# Tuning a minibinder against a Legionella macrophage killing protein

A glycine in one of the target's strands leaves an open patch in this binding site, where a binder side chain can lie close to the backbone. The target is the Legionella macrophage killing protein with similarity to conjugation protein, possibly just one domain of it.

Target sequence: MKTMHYIRFACAISLVISSLAYDYTDRDVLSWAQQTLMETLSASYNDKPADNEAIQKKYYSAAWDQMVNFFHEKLDLIRSQQLTLHPRPLTNPVIVASGQLAGFQSWRVDQIFNIPELRANIRFSVLVINAKPDEDPPFLIESLNMQVENY

Starting minibinder, 91 residues: MDEEELEELIEELEEFLEEVRDKLLADPDAPVIEVYFQADIPFDPRDPAVRKILSALIQEIVDFLDSKDLPYYLKYDIEDNNIHLTFKRID

A model of the two together, with the target as the first chain:
Amino acid sequence: MKTMHYIRFACAISLVISSLAYDYTDRDVLSWAQQTLMETLSASYNDKPADNEAIQKKYYSAAWDQMVNFFHEKLDLIRSQQLTLHPRPLTNPVIVASGQLAGFQSWRVDQIFNIPELRANIRFSVLVINAKPDEDPPFLIESLNMQVENY
Amino acid sequence: MDEEELEELIEELEEFLEEVRDKLLADPDAPVIEVYFQADIPFDPRDPAVRKILSALIQEIVDFLDSKDLPYYLKYDIEDNNIHLTFKRID
């Protein structure tokens, strides 16, 4: 009797682990963050400004400016060597913090990428917020931190 | 919020950050660590200047966890002038 109640309670906790719903939500955030960073880092010497419009909309302006500054520092190399960048994830994306910020659910996602054409590894820490509830996906990169390691 | 009030908030949050760091180091094997903060100065976390400061606070804490190899997952709840941080050990 009591043993069966423990088992049912544990099963109920497992079912109530709406972590399947949280995992679904977390998984969507992680996938979106990785894809957004991959799209942003996939640059070519012949890119046009219009090619960045859709990607730029995924960033808050201050976060986008940091990304622009990174590419500005690498622009001479990319153009002089006619590079097309092929970023590669070195780690899986990981949520290292999450919570409510003024009623917006938010997640801080860490991930490391390699860009072999630049001989660089980039450690990202991005804050993703659910700021666009009427859109699919409803996510926006609110802020980011980049640590660039040249090798 | 005016510039003087923002500077006072920053000073309060710097003191809070030190408290958070001290608590994380004092019991680094604890399975859960909770820290609460209520600002003396009311702030609106929807204010962009305040949100920038709060985002920087969260980043500093995450950076600290990484620099000390403390395997904690941070959950935060910031509403009105209250900050509730929960650190859950993930190993």

The binder's second strand pairs with the target strand around Gly99, while its second helix reaches target Arg108, Glu142 and Ser143. Every structure and outcome here is a computational prediction, with no lab measurement behind it.

## 1. Y76L+D77E

The predicted effect of Y76L+D77E on binding is strongly negative. In the starting design, binder Tyr76 lies along target Ala97 through Gln100 and hydrogen-bonds to Ser106, while binder Asp77 only grazes target Gln100. The mutant cannot be placed reliably. Losing the ring is the likelier cause, but the two mutations are not separated.

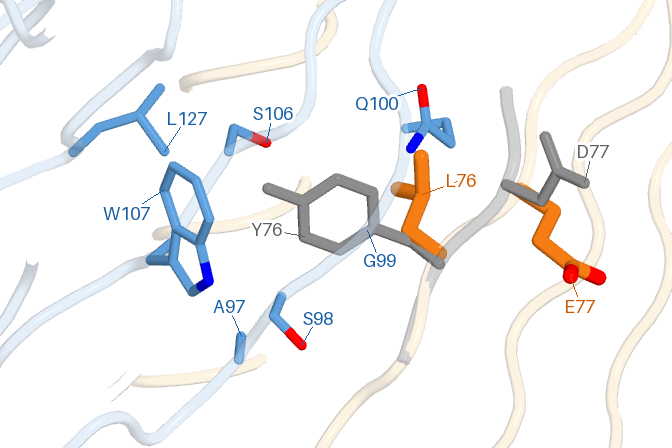
Y76L+D77E laid onto the earlier pose near target Gly99 and Ser106, with old side chains gray, new ones orange and target residues blue. Dashes in these pictures mark polar contacts in a single prediction; the description keeps to bonds found in a majority of the models.

## 2. Y73K

Here is the call for Y73K: predicted binding is up. On the binder's second strand, Tyr73 rests against target Ile95 and hydrogen-bonds to Ser98. Lysine trades these contacts for a salt bridge with target Asp26, a charge pairing that may explain the gain. This mutant becomes the running best.

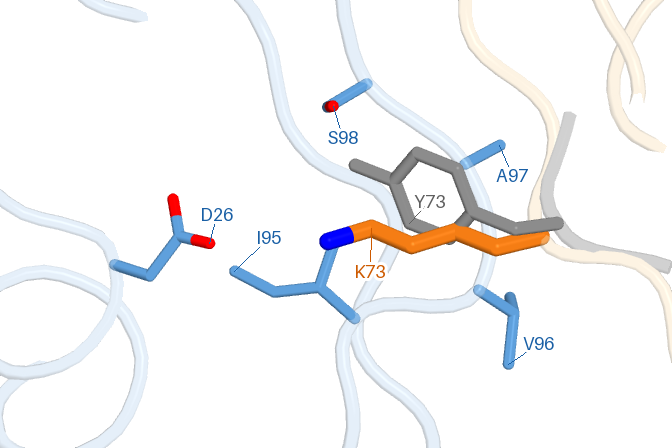
Y73K beside target Asp26, Ile95 and Ser98.

## 3. L74A

Swapping in L74A is expected to weaken binding. This binder strand position keeps its backbone hydrogen bond to target Ser98, but alanine loses leucine's packing against Ala97. The strand pairing seems to benefit from hydrophobic support, and Leu74 stays.

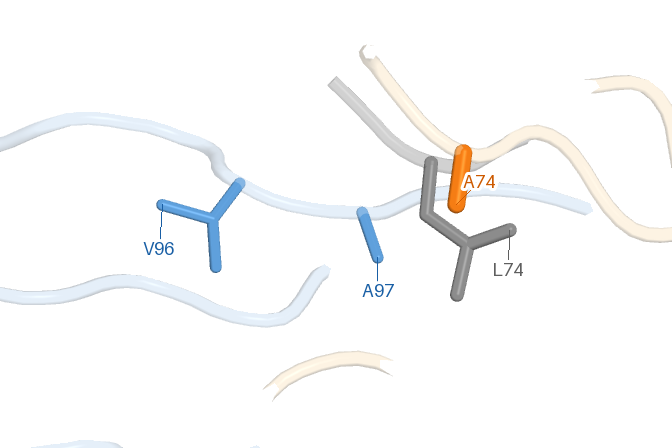
L74A next to target Val96 and Ala97.

## 4. V62L

Against the running best, V62L is predicted to bind about equally well. Val62, on the binder's second helix, touches target Val96, and the longer leucine also reaches Ala97 and Arg108. The added contact brings no clear benefit, so valine remains.

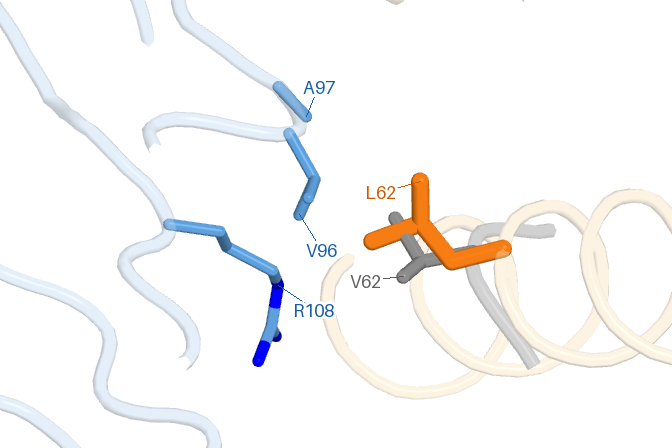
V62L with target Val96, Ala97 and Arg108.

## 5. Y76H

The computed effect of Y76H on binding is negative. Histidine preserves the backbone bonds to target Ser98 and Gln100 but loses the Ser106 hydrogen bond and some packing, including Ala97. Nearby, binder Ile78 loses its hold on target Leu101 and Ala102, although binder Arg51 picks up Ala102. The smaller ring apparently seats the strand less well.

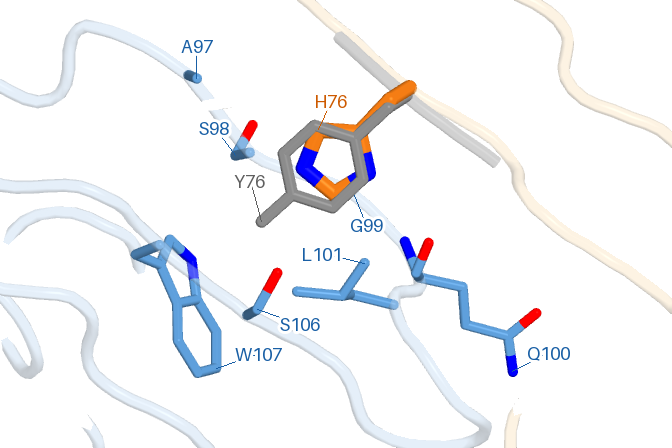
Y76H among target Ala97, Gly99 and Ser106.

## 6. E79D

For E79D, predicted binding is flat. Binder strand residue Glu79 hydrogen-bonds to the backbone of target Gly103, whereas the shorter aspartate finds no lasting partner. Elsewhere, binder Arg51 gains a hydrogen bond to target Tyr60. The mutation is not kept.

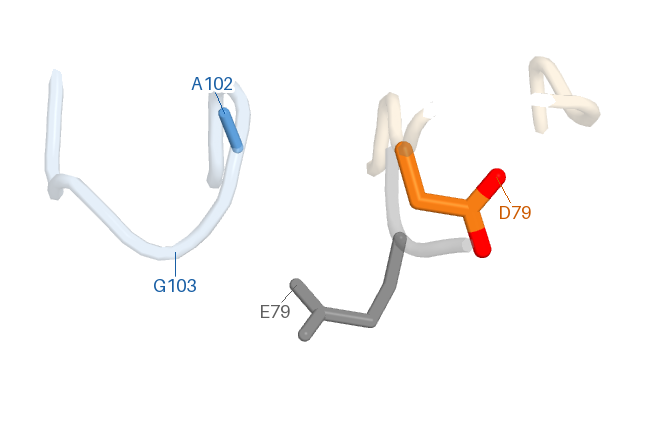
E79D near target Ala102 and Gly103.

## 7. L54Y

Swapping in L54Y leaves modelled binding about the same. Leu54 on the binder helix packs against target Leu101, which tyrosine only brushes. The design seems to tolerate loosening this contact, but leucine stays.

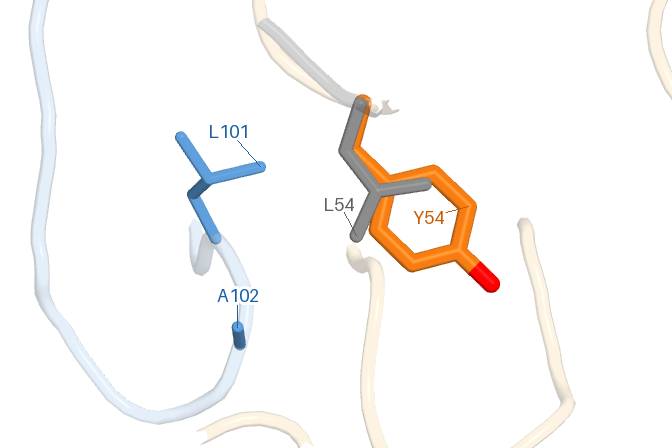
L54Y beside target Leu101 and Ala102.

## 8. R51L+Y76K

Compared with the running best, R51L+Y76K is predicted to bind far worse. Binder helix residue Arg51 normally touches target Phe104 and forms a salt bridge with Glu142, which leucine cannot make. Lysine meanwhile replaces the ring over target Gly99 with a flexible, charged chain. No dependable pose emerges, and either mutation could contribute.

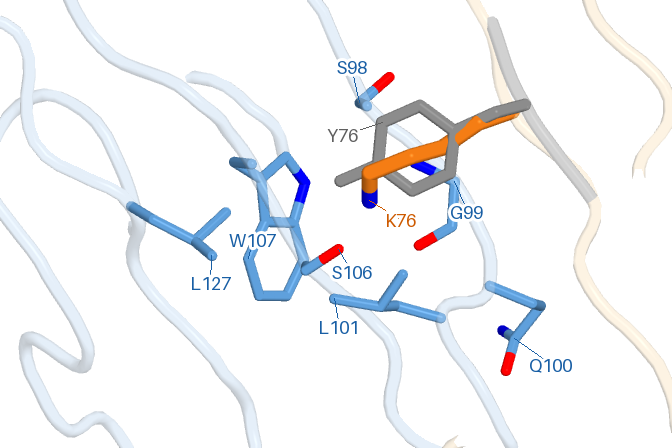
Y76K laid onto the earlier pose, near target Gly99, Leu101 and Ser106.

## 9. E79H

The predicted effect of E79H on binding is neutral. Like aspartate, histidine gives up the bond to the target's Gly103 backbone and makes no stable replacement. Together, the two mutants suggest that this bond matters little. Glu79 is retained.

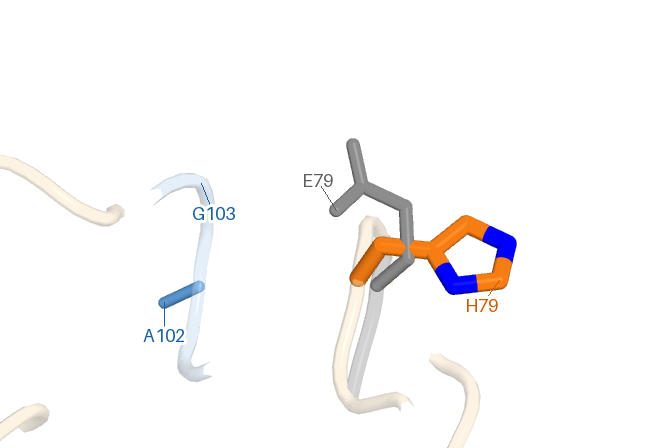
E79H near target Ala102 and Gly103.

## 10. S55V+D69G

The call for S55V+D69G is that computed binding goes up. On the binder helix, Ser55 hydrogen-bonds to target Arg108 and Ser143; valine instead packs against Leu127, and binder Arg51 gains contact with target Leu101. Binder loop position 69 has no persistent target contact before or after. New hydrophobic packing is a plausible explanation, though a contribution from the glycine cannot be excluded. Both mutations join the running best.

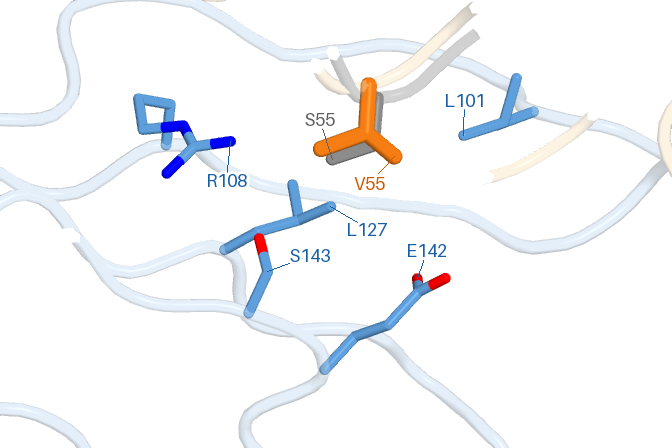
S55V among target Arg108, Leu127 and Ser143.

## 11. Y76T

Swapping in Y76T is predicted to give a much weaker binder. With this mutation alone, the complex has no trustworthy arrangement. Threonine suits strands and has a hydroxyl, but it is probably too short to cover target Ala97 through Gln100 and reach Ser106 as tyrosine does.

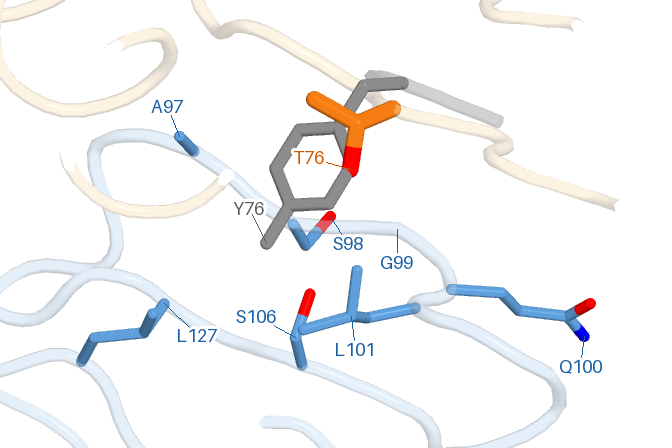
Y76T laid onto the earlier pose, with target Ala97, Gly99 and Ser106.

## 12. P45A

Relative to the running best, P45A comes out equivalent in predicted binding. Proline and alanine both touch target Ala102 from this binder loop, so the proline ring appears unnecessary for the contact. The running best is unchanged.

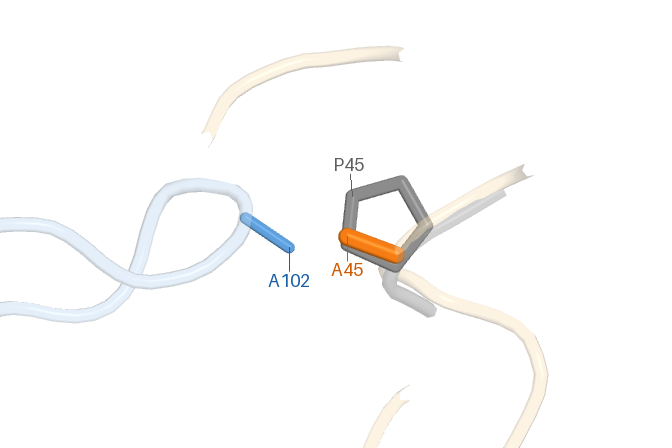
P45A beside target Ala102, with the old binder laid onto the new pose.

## 13. R51H

The modelled effect of R51H on binding is neutral. Histidine still packs against target Leu101 and Glu142, but the hydrogen bond to the Leu101 backbone goes, and the Glu142 salt bridge becomes a hydrogen bond. Binder Gln59 also gains a bond to target Asn145. These changes may roughly balance, and Arg51 stays.

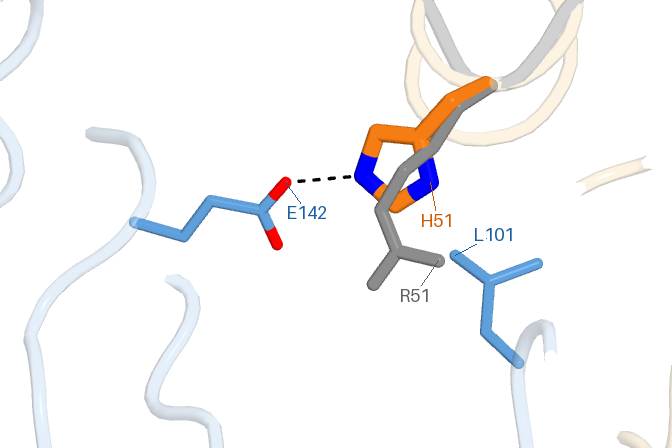
R51H near target Leu101 and Glu142, with the old binder laid onto the new pose.

## 14. K75L+Y76Q

For K75L+Y76Q, predicted binding is sharply down. Binder position 75 only skims target Ser98 either way. Gln76 keeps the backbone pairing and even the bond to target Ser106, but loses packing against Ala97 and Gln100, while binder Leu54 slips off target Leu101. This suggests that hydrogen bonds cannot replace the aromatic surface, although K75L may share the blame.

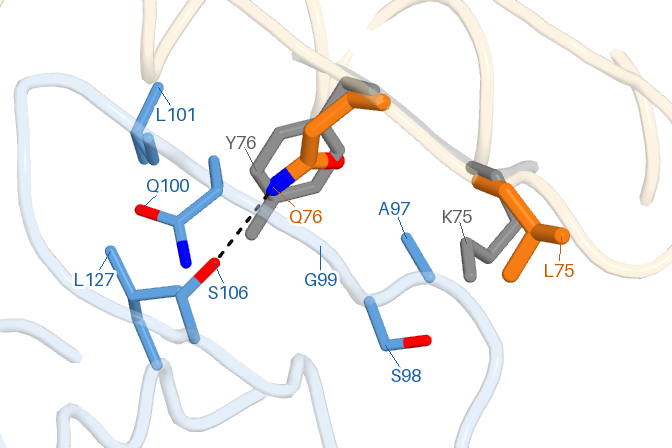
K75L+Y76Q along target Ala97 through Leu101, near Ser106.

## 15. K73M

Swapping in K73M is expected to leave an equally good binder. Methionine loses the salt bridge to target Asp26 and makes only glancing contact with Ile95, Val96 and Ser98. That weakens the charge explanation for Y73K: removing tyrosine may have mattered more, though the contacts do not show why. Lys73 is kept.

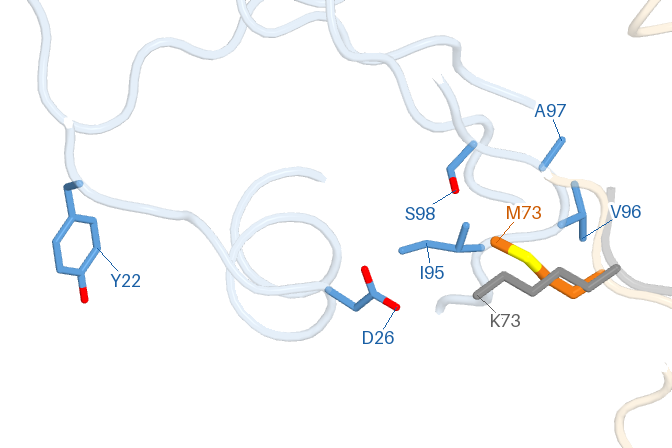
K73M with target Asp26, Ile95 and Ser98.

## 16. L74Y

Set against the running best, L74Y is far worse in computed binding. Tyrosine still touches target Ala97 and pairs with Ser98, but the backbone bond to Val96 disappears, as does binder Lys73's salt bridge. The bulky ring may pry this end of the strand away. Since alanine also loses, leucine's intermediate size seems to fit.

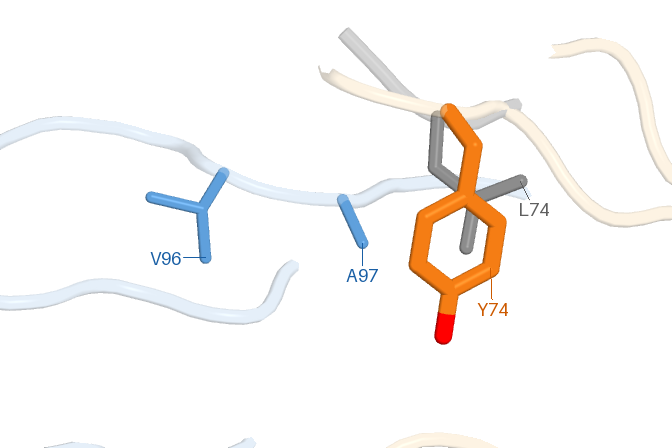
L74Y next to target Val96 and Ala97.

## 17. L54F+I78V

The predicted effect of L54F+I78V on binding is negative. Binder Phe54 hardly contacts target Leu101, while binder Val78 still packs there but loses its backbone bond to target Ala102. Because tyrosine is tolerated at 54, I78V is the likelier culprit, though it is not tested alone.

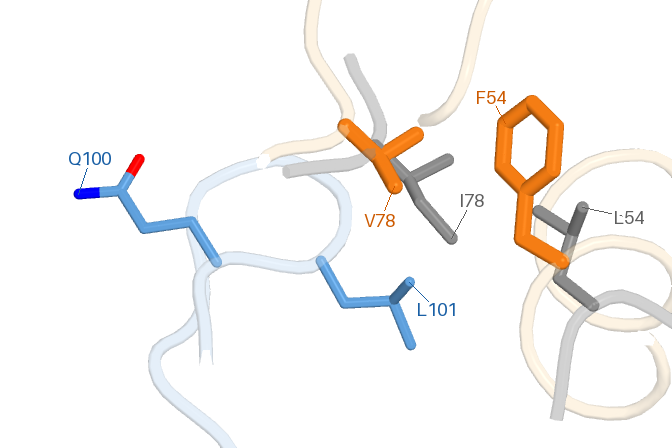
L54F+I78V around target Gln100 and Leu101.

## 18. Q59H

Here is the call for Q59H: predicted binding is up by a large margin. On the binder helix, histidine keeps glutamine's packing and hydrogen bond with target Arg108, and switches its other bond from Ser125 to Ser143. Target Arg108 also gains packing from binder Val62 and a salt bridge from binder Asp63. Binder Arg51 bonds to target Tyr60, while binder Lys73 loses its salt bridge. The more rigid side chain may help settle the helix around Arg108, and the mutation is carried forward.

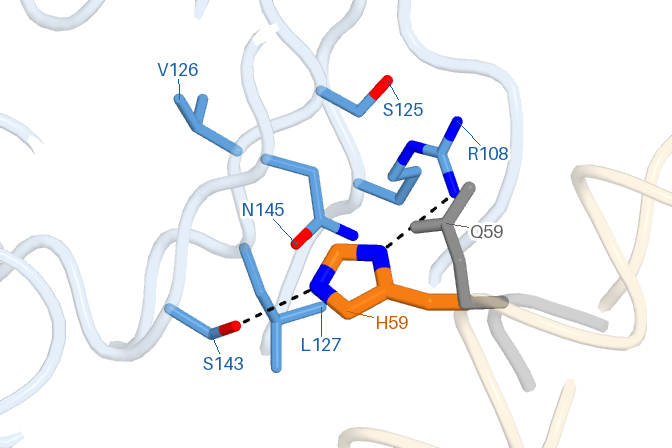
Q59H among target Arg108, Ser125 and Ser143.

## What this target wants

The best design combines Y73K+S55V+Q59H+D69G. It has a confidently modelled interface and is predicted to bind far better than the start.

Final sequence: MDEEELEELIEELEEFLEEVRDKLLADPDAPVIEVYFQADIPFDPRDPAVRKILVALIHEIVDFLDSKGLPYKLKYDIEDNNIHLTFKRID

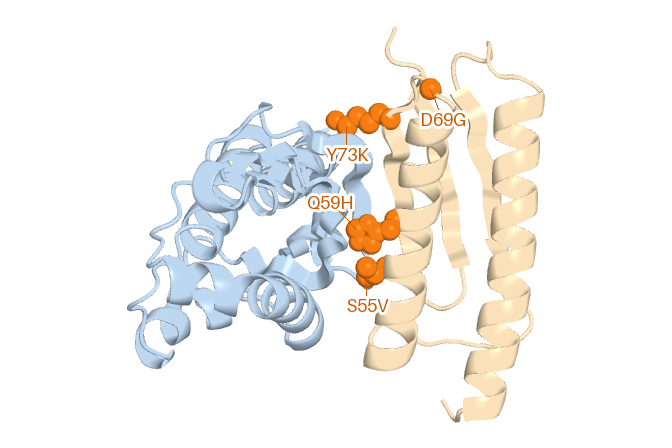
The final complex, with the target pale blue, the binder pale orange and side chains that differ from the start as orange spheres.

The predictions favor a binder strand paired with target Val96, Ser98, Gln100 and Ala102. Binder Leu74, Tyr76 and Ile78 carry that pairing, with medium-sized aliphatic side chains flanking a tyrosine that covers target Gly99 and reaches Ser106.

On the binder helix, they favor His59 against target Arg108 and Ser143, supported by hydrophobic Val62 and acidic Asp63. Binder Val55 against target Leu127 also looks useful, though it is only tested with D69G. At binder position 51, either arginine or histidine serves as a polar partner for target Glu142.

Binder positions 45, 54, 62 and 79 tolerate the single mutations tried, and 73 does about as well with methionine as with lysine. The predictions argue against replacing Tyr76, against making Leu74 much smaller or larger and, more tentatively, against shortening Ile78.